Substitutions in a nanobody against a tomato TF-B3 domain-containing protein

A tryptophan, set in a helix directly after an arginine, marks the site studied here on a TF-B3 domain-containing protein from tomato (Solanum lycopersicum). The binder is a nanobody, and both chains are numbered sequentially as shown, without an antibody numbering scheme. All structures and binding effects described here are computed, and none is measured at the bench.

The target sequence is: GRRKAITCKVRNVHDKYGADIFRSGRATQPKNPYFVAKMRAKMRNQLYVPIDVVRDYKLELPPTMIIRDSVGREFETKVNKWSNGTTWLVGGWRNLCRWNLVEKDDRCICEFVRGKCGRVLYLQIQVLYEGSNSHRNNK

The starting nanobody is: QVQLQESGGGLVQAGGSLRLSCAASGNTFSILSAGWYRQAPGKEREFVAGILDDETEYADSVKGRFTISRDNAKNTVYLQMNSLKPEDTAVYYCAAIFRGLRWRYWGQGTQVTVSS

In silico complex, binder last:
């Protein structure tokens, strides 16, 4: 039978930068909770996790979590919760960005992969490079 | 069109050595970031070694035995594999991100078989 999941994905902040990507088929929309980040200057040092994504999917983020790039390489990152209520990934995020050559205006699809109990196992990252036109079937 | 070609795979006895090469062809785009990955039958592909500028990184299972390097003039990346073990048996793939293209390209893979 159908599992009990959050029944509706609100097309809001966490889907702001992803709609054209998924509509055009440049990437597959994740089946797990996700957000799409558009990289601004200096966002390679820290990644904001939208508060509505955490709230709407009832995510419990540990103080340290694993992020995984598209080729399965894992980075341990800190989860900083700031006094203004925002959540940021630091440390391992910078390393992932560095090894994947993430630059300003690239977009990152950030999917929370959860286990049987709904506990986040890792954050799966797919980088969409700006300036990359058609895909030449190089996956 | 850009292509990556691996070479240097083969059959080797445990304790032996092999050197894999990954050469870019078809165009003269410089390699920015490169890595070696491997996949044994029935297993997921796993990271082996990566190189970015003068920085290298290795999977724990190969540290001290494998060395990644590159020759920018030849647009080629190497993997020196020493003290090979039967568990290193896999198809080894090269992957790279090129300056100006900003997409990850994969080679076709080369078989490495380590006999006991």
């Amino acid at each position: 039978g159908r599992r009990k999941a959050i029944t509706c994905k609100v097309r809001n902040v966490h889907d702001k930068y992803g709609a054209d990507i998924f509509r055009s088929g440049r990437a597959t929309q994740p089946k797990n909770p996700y957000f799409v980040a558009k990289m601004r200057a200096k966002m390679r040092n820290q990644l904001y996790v939208p508060i509505d994504v955490v709230r709407d999917y009832k995510l419990e983020l540990p103080p340290t979590m694993i992020i995984r790039d598209s080729v399965g390489r894992e980075f341990e990152t800190k989860v900083n919760k700031w006094s203004n209520g925002t959540t940021w990934l630091v440390g391992g995020w910078r390393n992932l960005c560095r090894w994947n050559l993430v630059e300003k205006d690239d977009r990152c699809i950030c999917e929370f992969v959860r286990g049987k109990c709904g506990r986040v196992l890792y954050l799966q990252i797919q980088v969409l490079y700006e300036g990359s036109n058609s895909h030449r079937n190089n996956k | 069109q850009v292509q990556l070609q691996e070479s240097g795979g083969g059959l080797v006895q445990a304790g032996g050595s092999l050197r894999l090469s990954c050469a870019a062809s078809g165009n003269t785009f410089s390699i920015l970031s490169a890595g070696w990955y491997r996949q044994a039958p029935g297993k997921e592909r796993e990271f082996v070694a990566g190189i970015l500028d003068d920085e290298t990184e290795y999977a724990d299972s190969v540290k001290g035995r494998f060395t990644i390097s590159r020759d920018n003039a030849k647009n080629t990346v190497y993997l020196q594999m020493n003290s090979l073990k039967p568990e290193d048996t896999a198809v080894y793939y090269c992957a790279a991100i090129f300056r100006g293209l900003r997409w990850r390209y994969w080679g076709q893979g080369t078989q490495v078989t380590v006999s006991s």

In the starting model, the binder's CDR2 residues L52, E55 and E57 gather around that tryptophan, target W99, while E55 and E57 form salt bridges with target R98 and R73, respectively. Binder L32 in CDR1 and I97 in CDR3 rest against target L101. Further along CDR3, R102 pairs with target E103 and D106, W103 meets target H135, and R104 touches target V71 and hydrogen-bonds to N100. From the framework, Y37 and W106 reach target V71, and F47 lies on target R73. Each candidate is made from the running best, initially this design, and compared with it. Substitutions always refer to the binder.

The first candidate, W103T in CDR3, scores far below the starting design. The tryptophan lies against target H135, and with threonine in its place the nanobody cannot be positioned reliably. The lost contact alone does not explain so large an effect, and the starting design stays.

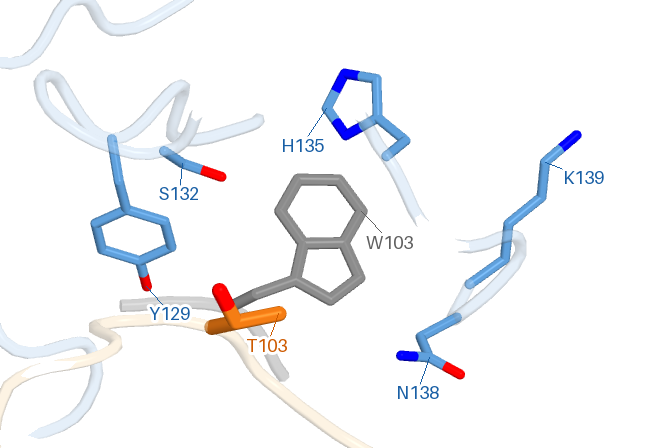
W103T is laid onto the earlier pose, with the old side chain in gray, the new one in orange, and target residues including Y129, H135 and N138 in blue. The close-ups each come from a single predicted structure, whose polar contacts are dashed; the discussion ignores those that don't recur across predictions.

With E57L in CDR2, computed binding goes up sharply. The glutamate's salt bridge to target R73 disappears, but leucine nestles against R73, F75 and W99, suggesting that this aromatic patch rewards hydrocarbon packing more than charge pairing. The pose also shifts. Binder F47 gains target G72, I97 loses target N100, and R104 leaves target V71 and N100 to sit near the like charge of R73. This candidate becomes the running best.

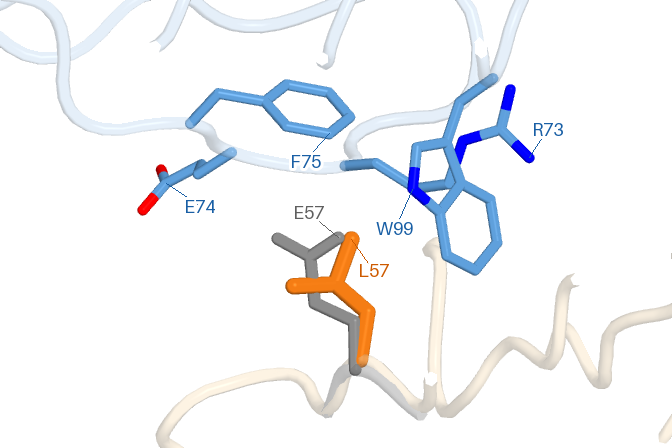
E57L is shown among target R73, E74, F75 and W99, with the old binder laid onto the new pose.

G50V, also in CDR2, scores far below the running best. The glycine only grazes target W99, and the valine variant has no dependable placement. A branched side chain probably finds too little room beside the target's indole ring.

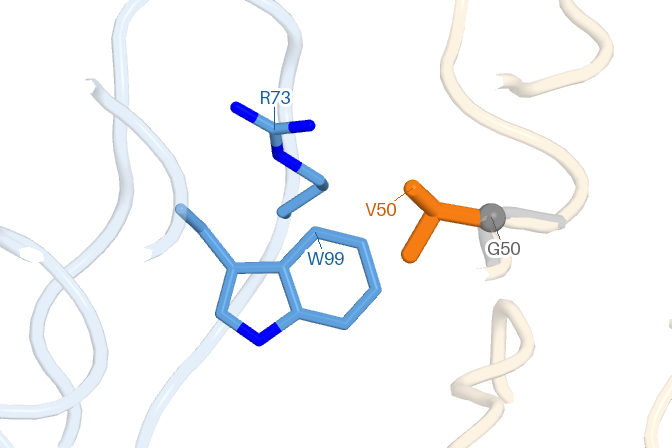
G50V is laid onto the earlier pose beside target R73 and W99.

L57K leaves computed binding about where it is. Lysine gives up the leucine's contact with target R73, keeps F75 and W99, and adds a hydrogen bond to the backbone of target E74. Its long hydrocarbon stem plausibly does much of the leucine's work. L57 is retained.

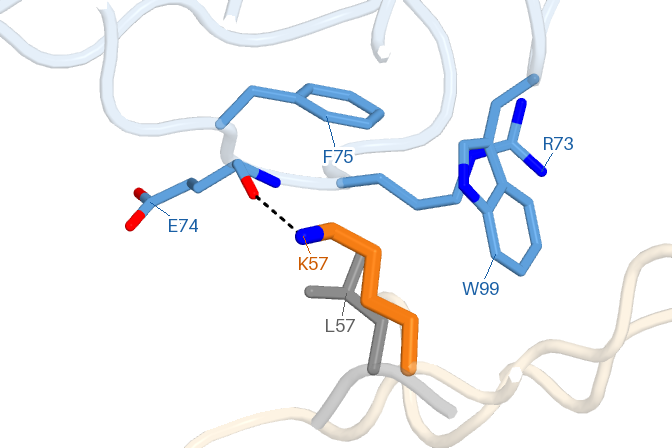
L57K appears with target R73, E74, F75 and W99.

The CDR1 pair T28I and S33V scores above the running best, and both substitutions are carried forward. Position 28 makes no persistent target contact before or after, whereas V33 reaches target W99 from a position where serine has no stable partner. Added nonpolar packing on the indole is a likely reason, although neither substitution is tested alone.

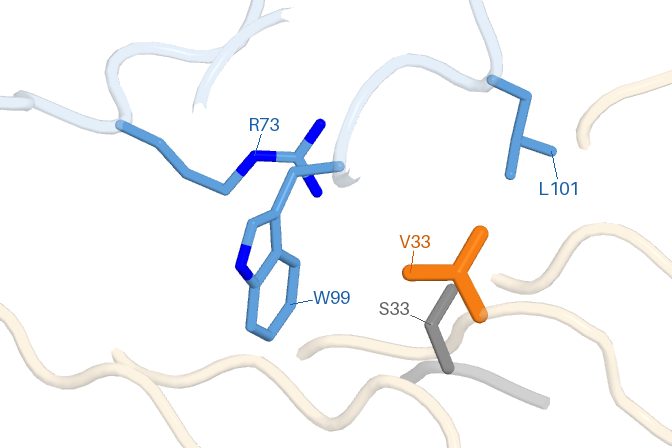
S33V is shown with target R73, W99 and L101.

Computed binding goes down steeply with W103S. In the running best, this CDR3 tryptophan now leans on target N138, and serine holds no lasting contact. The result echoes that of threonine, another small hydroxyl-bearing residue, but does not establish that the lost contact is the cause.

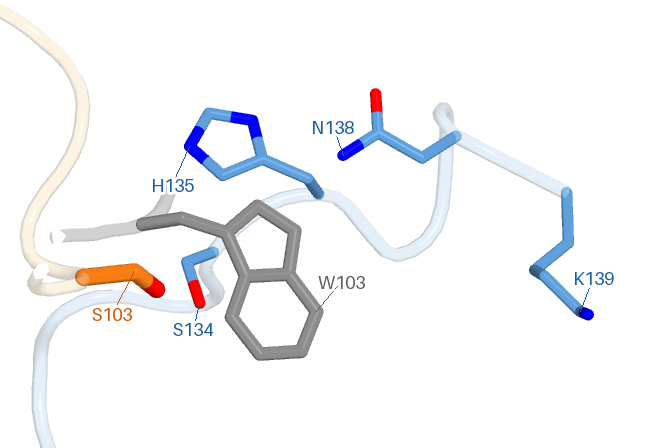
W103S appears near target S134, H135, N138 and K139.

Combining E55D in CDR2 with W103E in CDR3 gives a candidate that scores level with the running best, which stays. The shorter aspartate keeps the salt bridge to target R98 but no longer reaches W99, and binder D53 gains its own bridge to R98. Glutamate at 103 loses the contact with target N138. The added charge pairing may offset these losses, though the effects cannot be separated here.

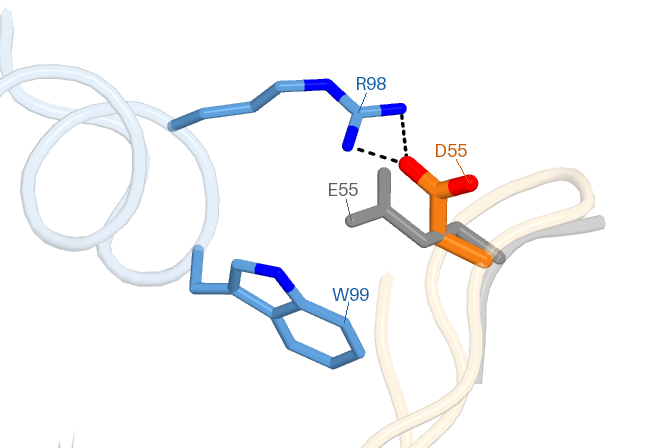
E55D is shown beside target R98 and W99.

G50N in CDR2 together with R102L in CDR3 sends computed binding far down. Beforehand, G50 brushes target W99 and R102 rests on target H135; afterwards, the model settles on no trustworthy arrangement. Crowding at position 50 would agree with the valine result, but removal of the arginine may also matter.

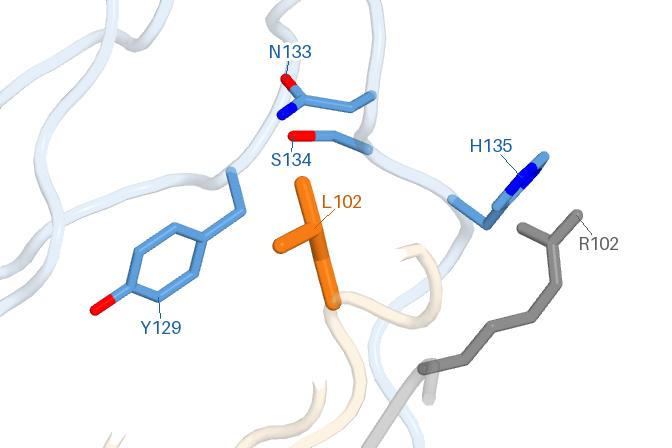
R102L appears with target Y129, N133, S134 and H135.

W103F scores about the same as the running best and is not adopted. Phenylalanine trades the tryptophan's packing against target N138 for glancing contacts with H135 and N137. The full indole thus seems unnecessary beside this polar stretch of loop.

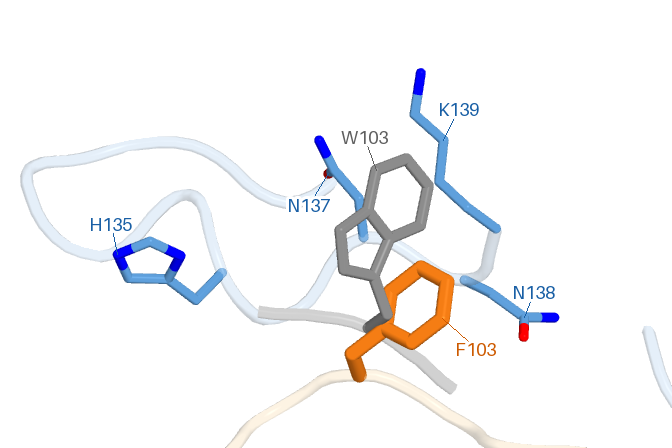
W103F is shown near target H135, N137, N138 and K139.

Computed binding holds steady with L101A in the binder's CDR3. Neither leucine nor alanine engages the target consistently, although neighbouring R102 gains a contact with target E103. The leucine side chain appears to contribute little, and the running best is unchanged.

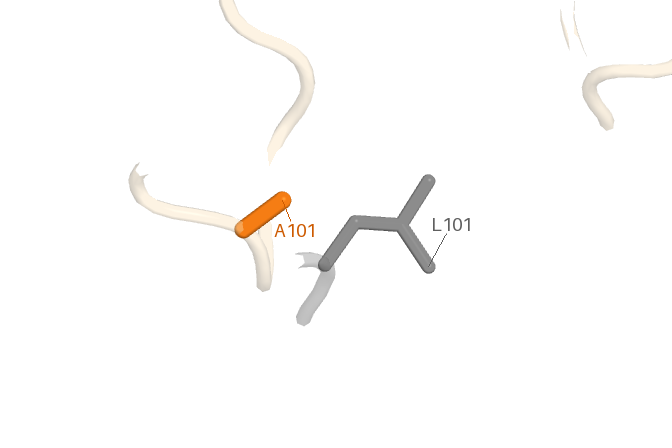
L101A is shown with no target residue close enough to be drawn.

L101S, at the same position, scores above the running best and replaces it. Where the leucine has no regular partner, serine just brushes the target's own L101, and binder R102 again gains target E103. Because alanine brings that same gain without benefit, the contacts do not fully explain the result. A small polar residue may simply suit this part of CDR3 better.

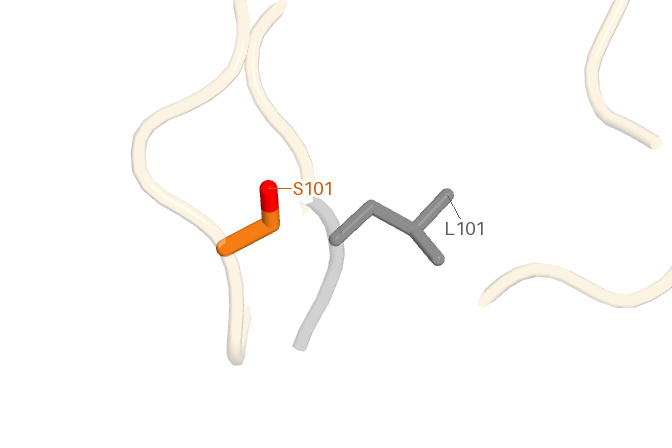
L101S is shown alone, as no target residue lies near enough to be drawn.

On this new background, the pair E55D and W103E again makes no appreciable difference to computed binding. D55 keeps the bridge to target R98 and loses W99. Binder W103, which now lies along target S134, H135 and R136, gives way to a glutamate without stable contacts, while R102 gains packing against target L101. Neither substitution is kept.

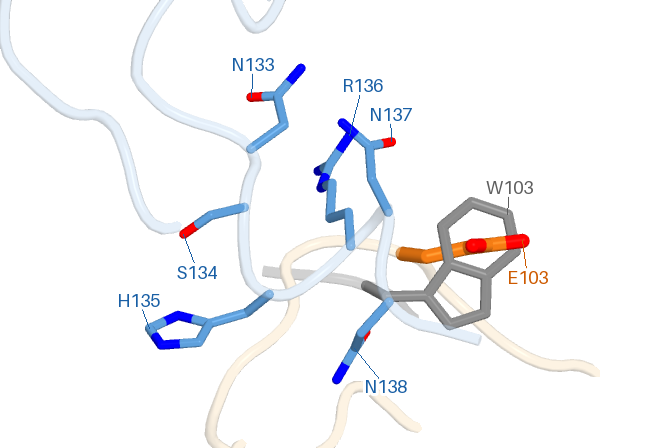
W103E appears beside the target stretch from N133 to N138.

The candidate carrying V33S in CDR1 and L52V in CDR2 scores far below the running best. Both original residues press on target W99, with L52 also covering R98, and the variant cannot be placed with confidence. Thinning the nonpolar cover of the tryptophan is a plausible cause, but the share of each substitution is unknown.

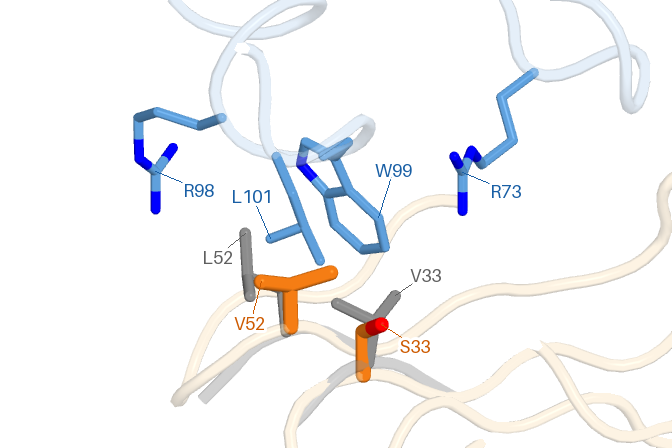
V33S and L52V are laid onto the earlier pose among target R73, R98, W99 and L101.

With L52D alone, computed binding goes down heavily. The leucine's packing on target R98 and W99 is replaced by an uncertain pose. Although aspartate could in principle pair with the arginine, the position seems to need a nonpolar surface against the indole and the arginine's stem.

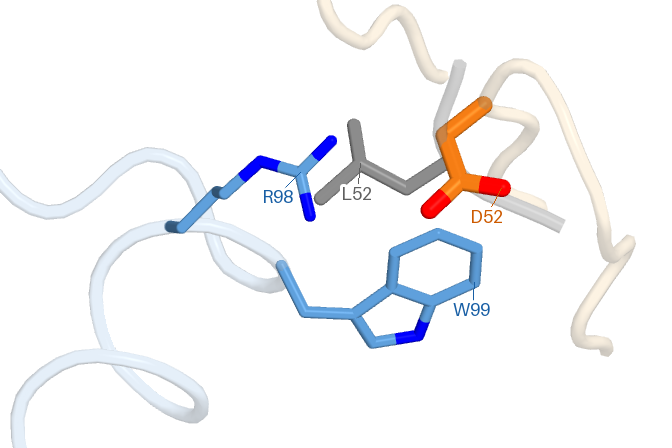
L52D is shown beside target R98 and W99.

W103E by itself scores on a par with the running best, which is retained. Contacts with target S134, H135 and R136 vanish, while binder V33 and R102 both gain target L101. The tryptophan's packing therefore looks dispensable in this background. Why glutamate is tolerated, when serine and threonine in earlier backgrounds are not, is unclear from the contacts.

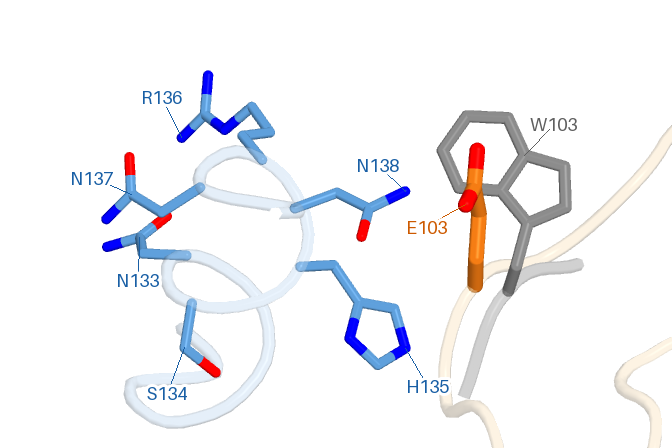
W103E is shown with target N133, S134, H135, R136, N137 and N138.

G50R with L52F, both in CDR2, scores far below the running best. Glycine's light touch on target W99 and leucine's fit against R98 and W99 give way to a complex with no reliable geometry. Both replacements add bulk, and arginine brings positive charge near target R73 and R98, so crowding or repulsion could be responsible.

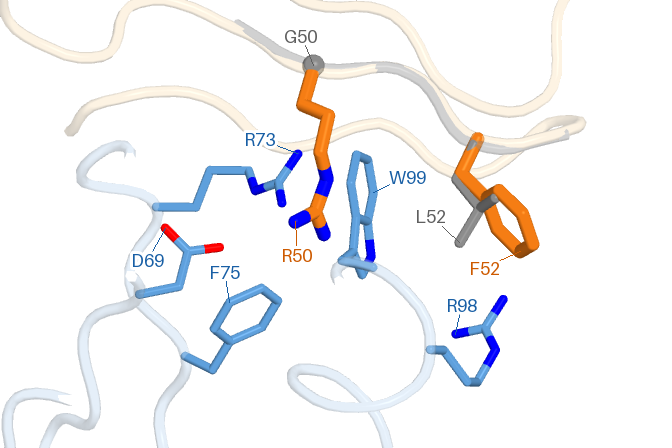
G50R and L52F are laid onto the earlier pose near target D69, R73, F75, R98 and W99.

Computed binding is essentially unchanged by the CDR3 pair W103E and R104L, which is not carried forward. Position 103 again lets go of target S134, H135 and R136, and binder R102 gains target L101. R104 lies against target V71, makes a backbone hydrogen bond to N138 and sits near the positive R73, whereas leucine merely skims V71. Relief of repulsion may balance the lost contacts.

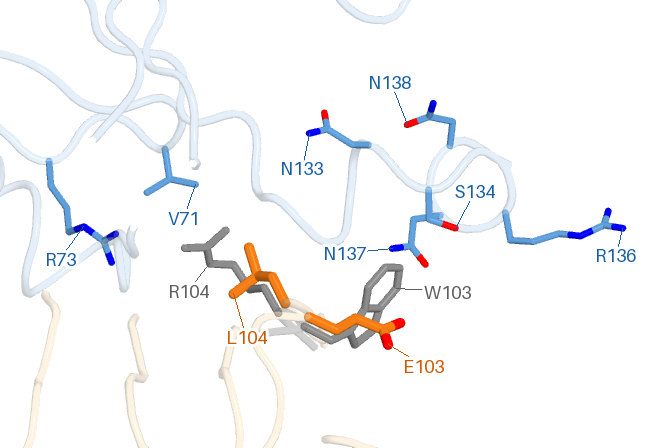
W103E and R104L appear with target residues including V71, R73, S134, R136 and N138.

V33A in CDR1 with R104H in CDR3 scores far below the running best. Alanine loses the valine's contact with target W99, histidine keeps none of the arginine's contacts, and framework F47 parts from target G72. Since R104 can be replaced in the preceding candidate, the smaller residue at 33 is a reasonable suspect, but histidine may carry its own cost.

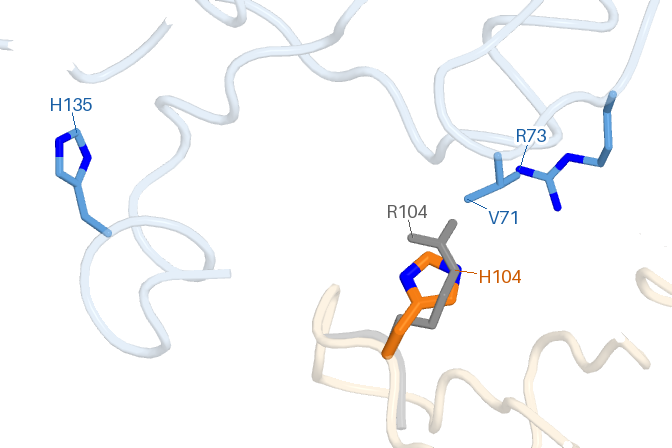
R104H is shown near target V71, R73 and H135.

The best design overall carries T28I, S33V, E57L and L101S. It scores far above the starting nanobody, and its interface is predicted with confidence.

Its sequence is: QVQLQESGGGLVQAGGSLRLSCAASGNIFSILVAGWYRQAPGKEREFVAGILDDETLYADSVKGRFTISRDNAKNTVYLQMNSLKPEDTAVYYCAAIFRGSRWRYWGQGTQVTVSS

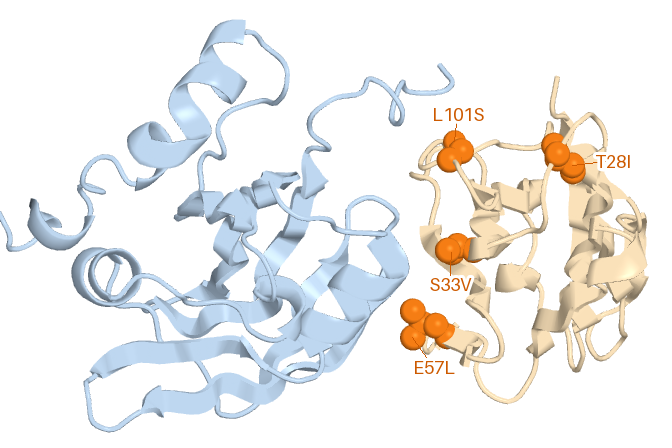
The whole final complex is shown with the target in pale blue, the binder in pale orange, and the side chains that differ from the start as orange spheres.

The predictions favor, above all, a close nonpolar collar around target W99, formed by binder V33, L52 and L57. Position 57 is best served by a hydrocarbon chain that also reaches target F75, whether from leucine or lysine. Position 52 favors leucine over aspartate, and position 50 is best left as glycine, since every candidate with a side chain there fares much worse. At the rim, an acidic residue at 55 pairs with target R98.

In the final model, binder L32 and I97 cover target L101, and framework Y37 and F47 lie along target V71 to R73. Binder R102 bridges to target E103 and D106 and hydrogen-bonds to the L101 backbone, which argues for keeping arginine, although it is never varied alone. Elsewhere in CDR3, the predictions favor serine at 101 and accept tryptophan, phenylalanine or glutamate at 103. They disfavor serine or threonine at 103, added bulk at 50, negative charge at 52, and combinations that shrink the nonpolar side chains around target W99.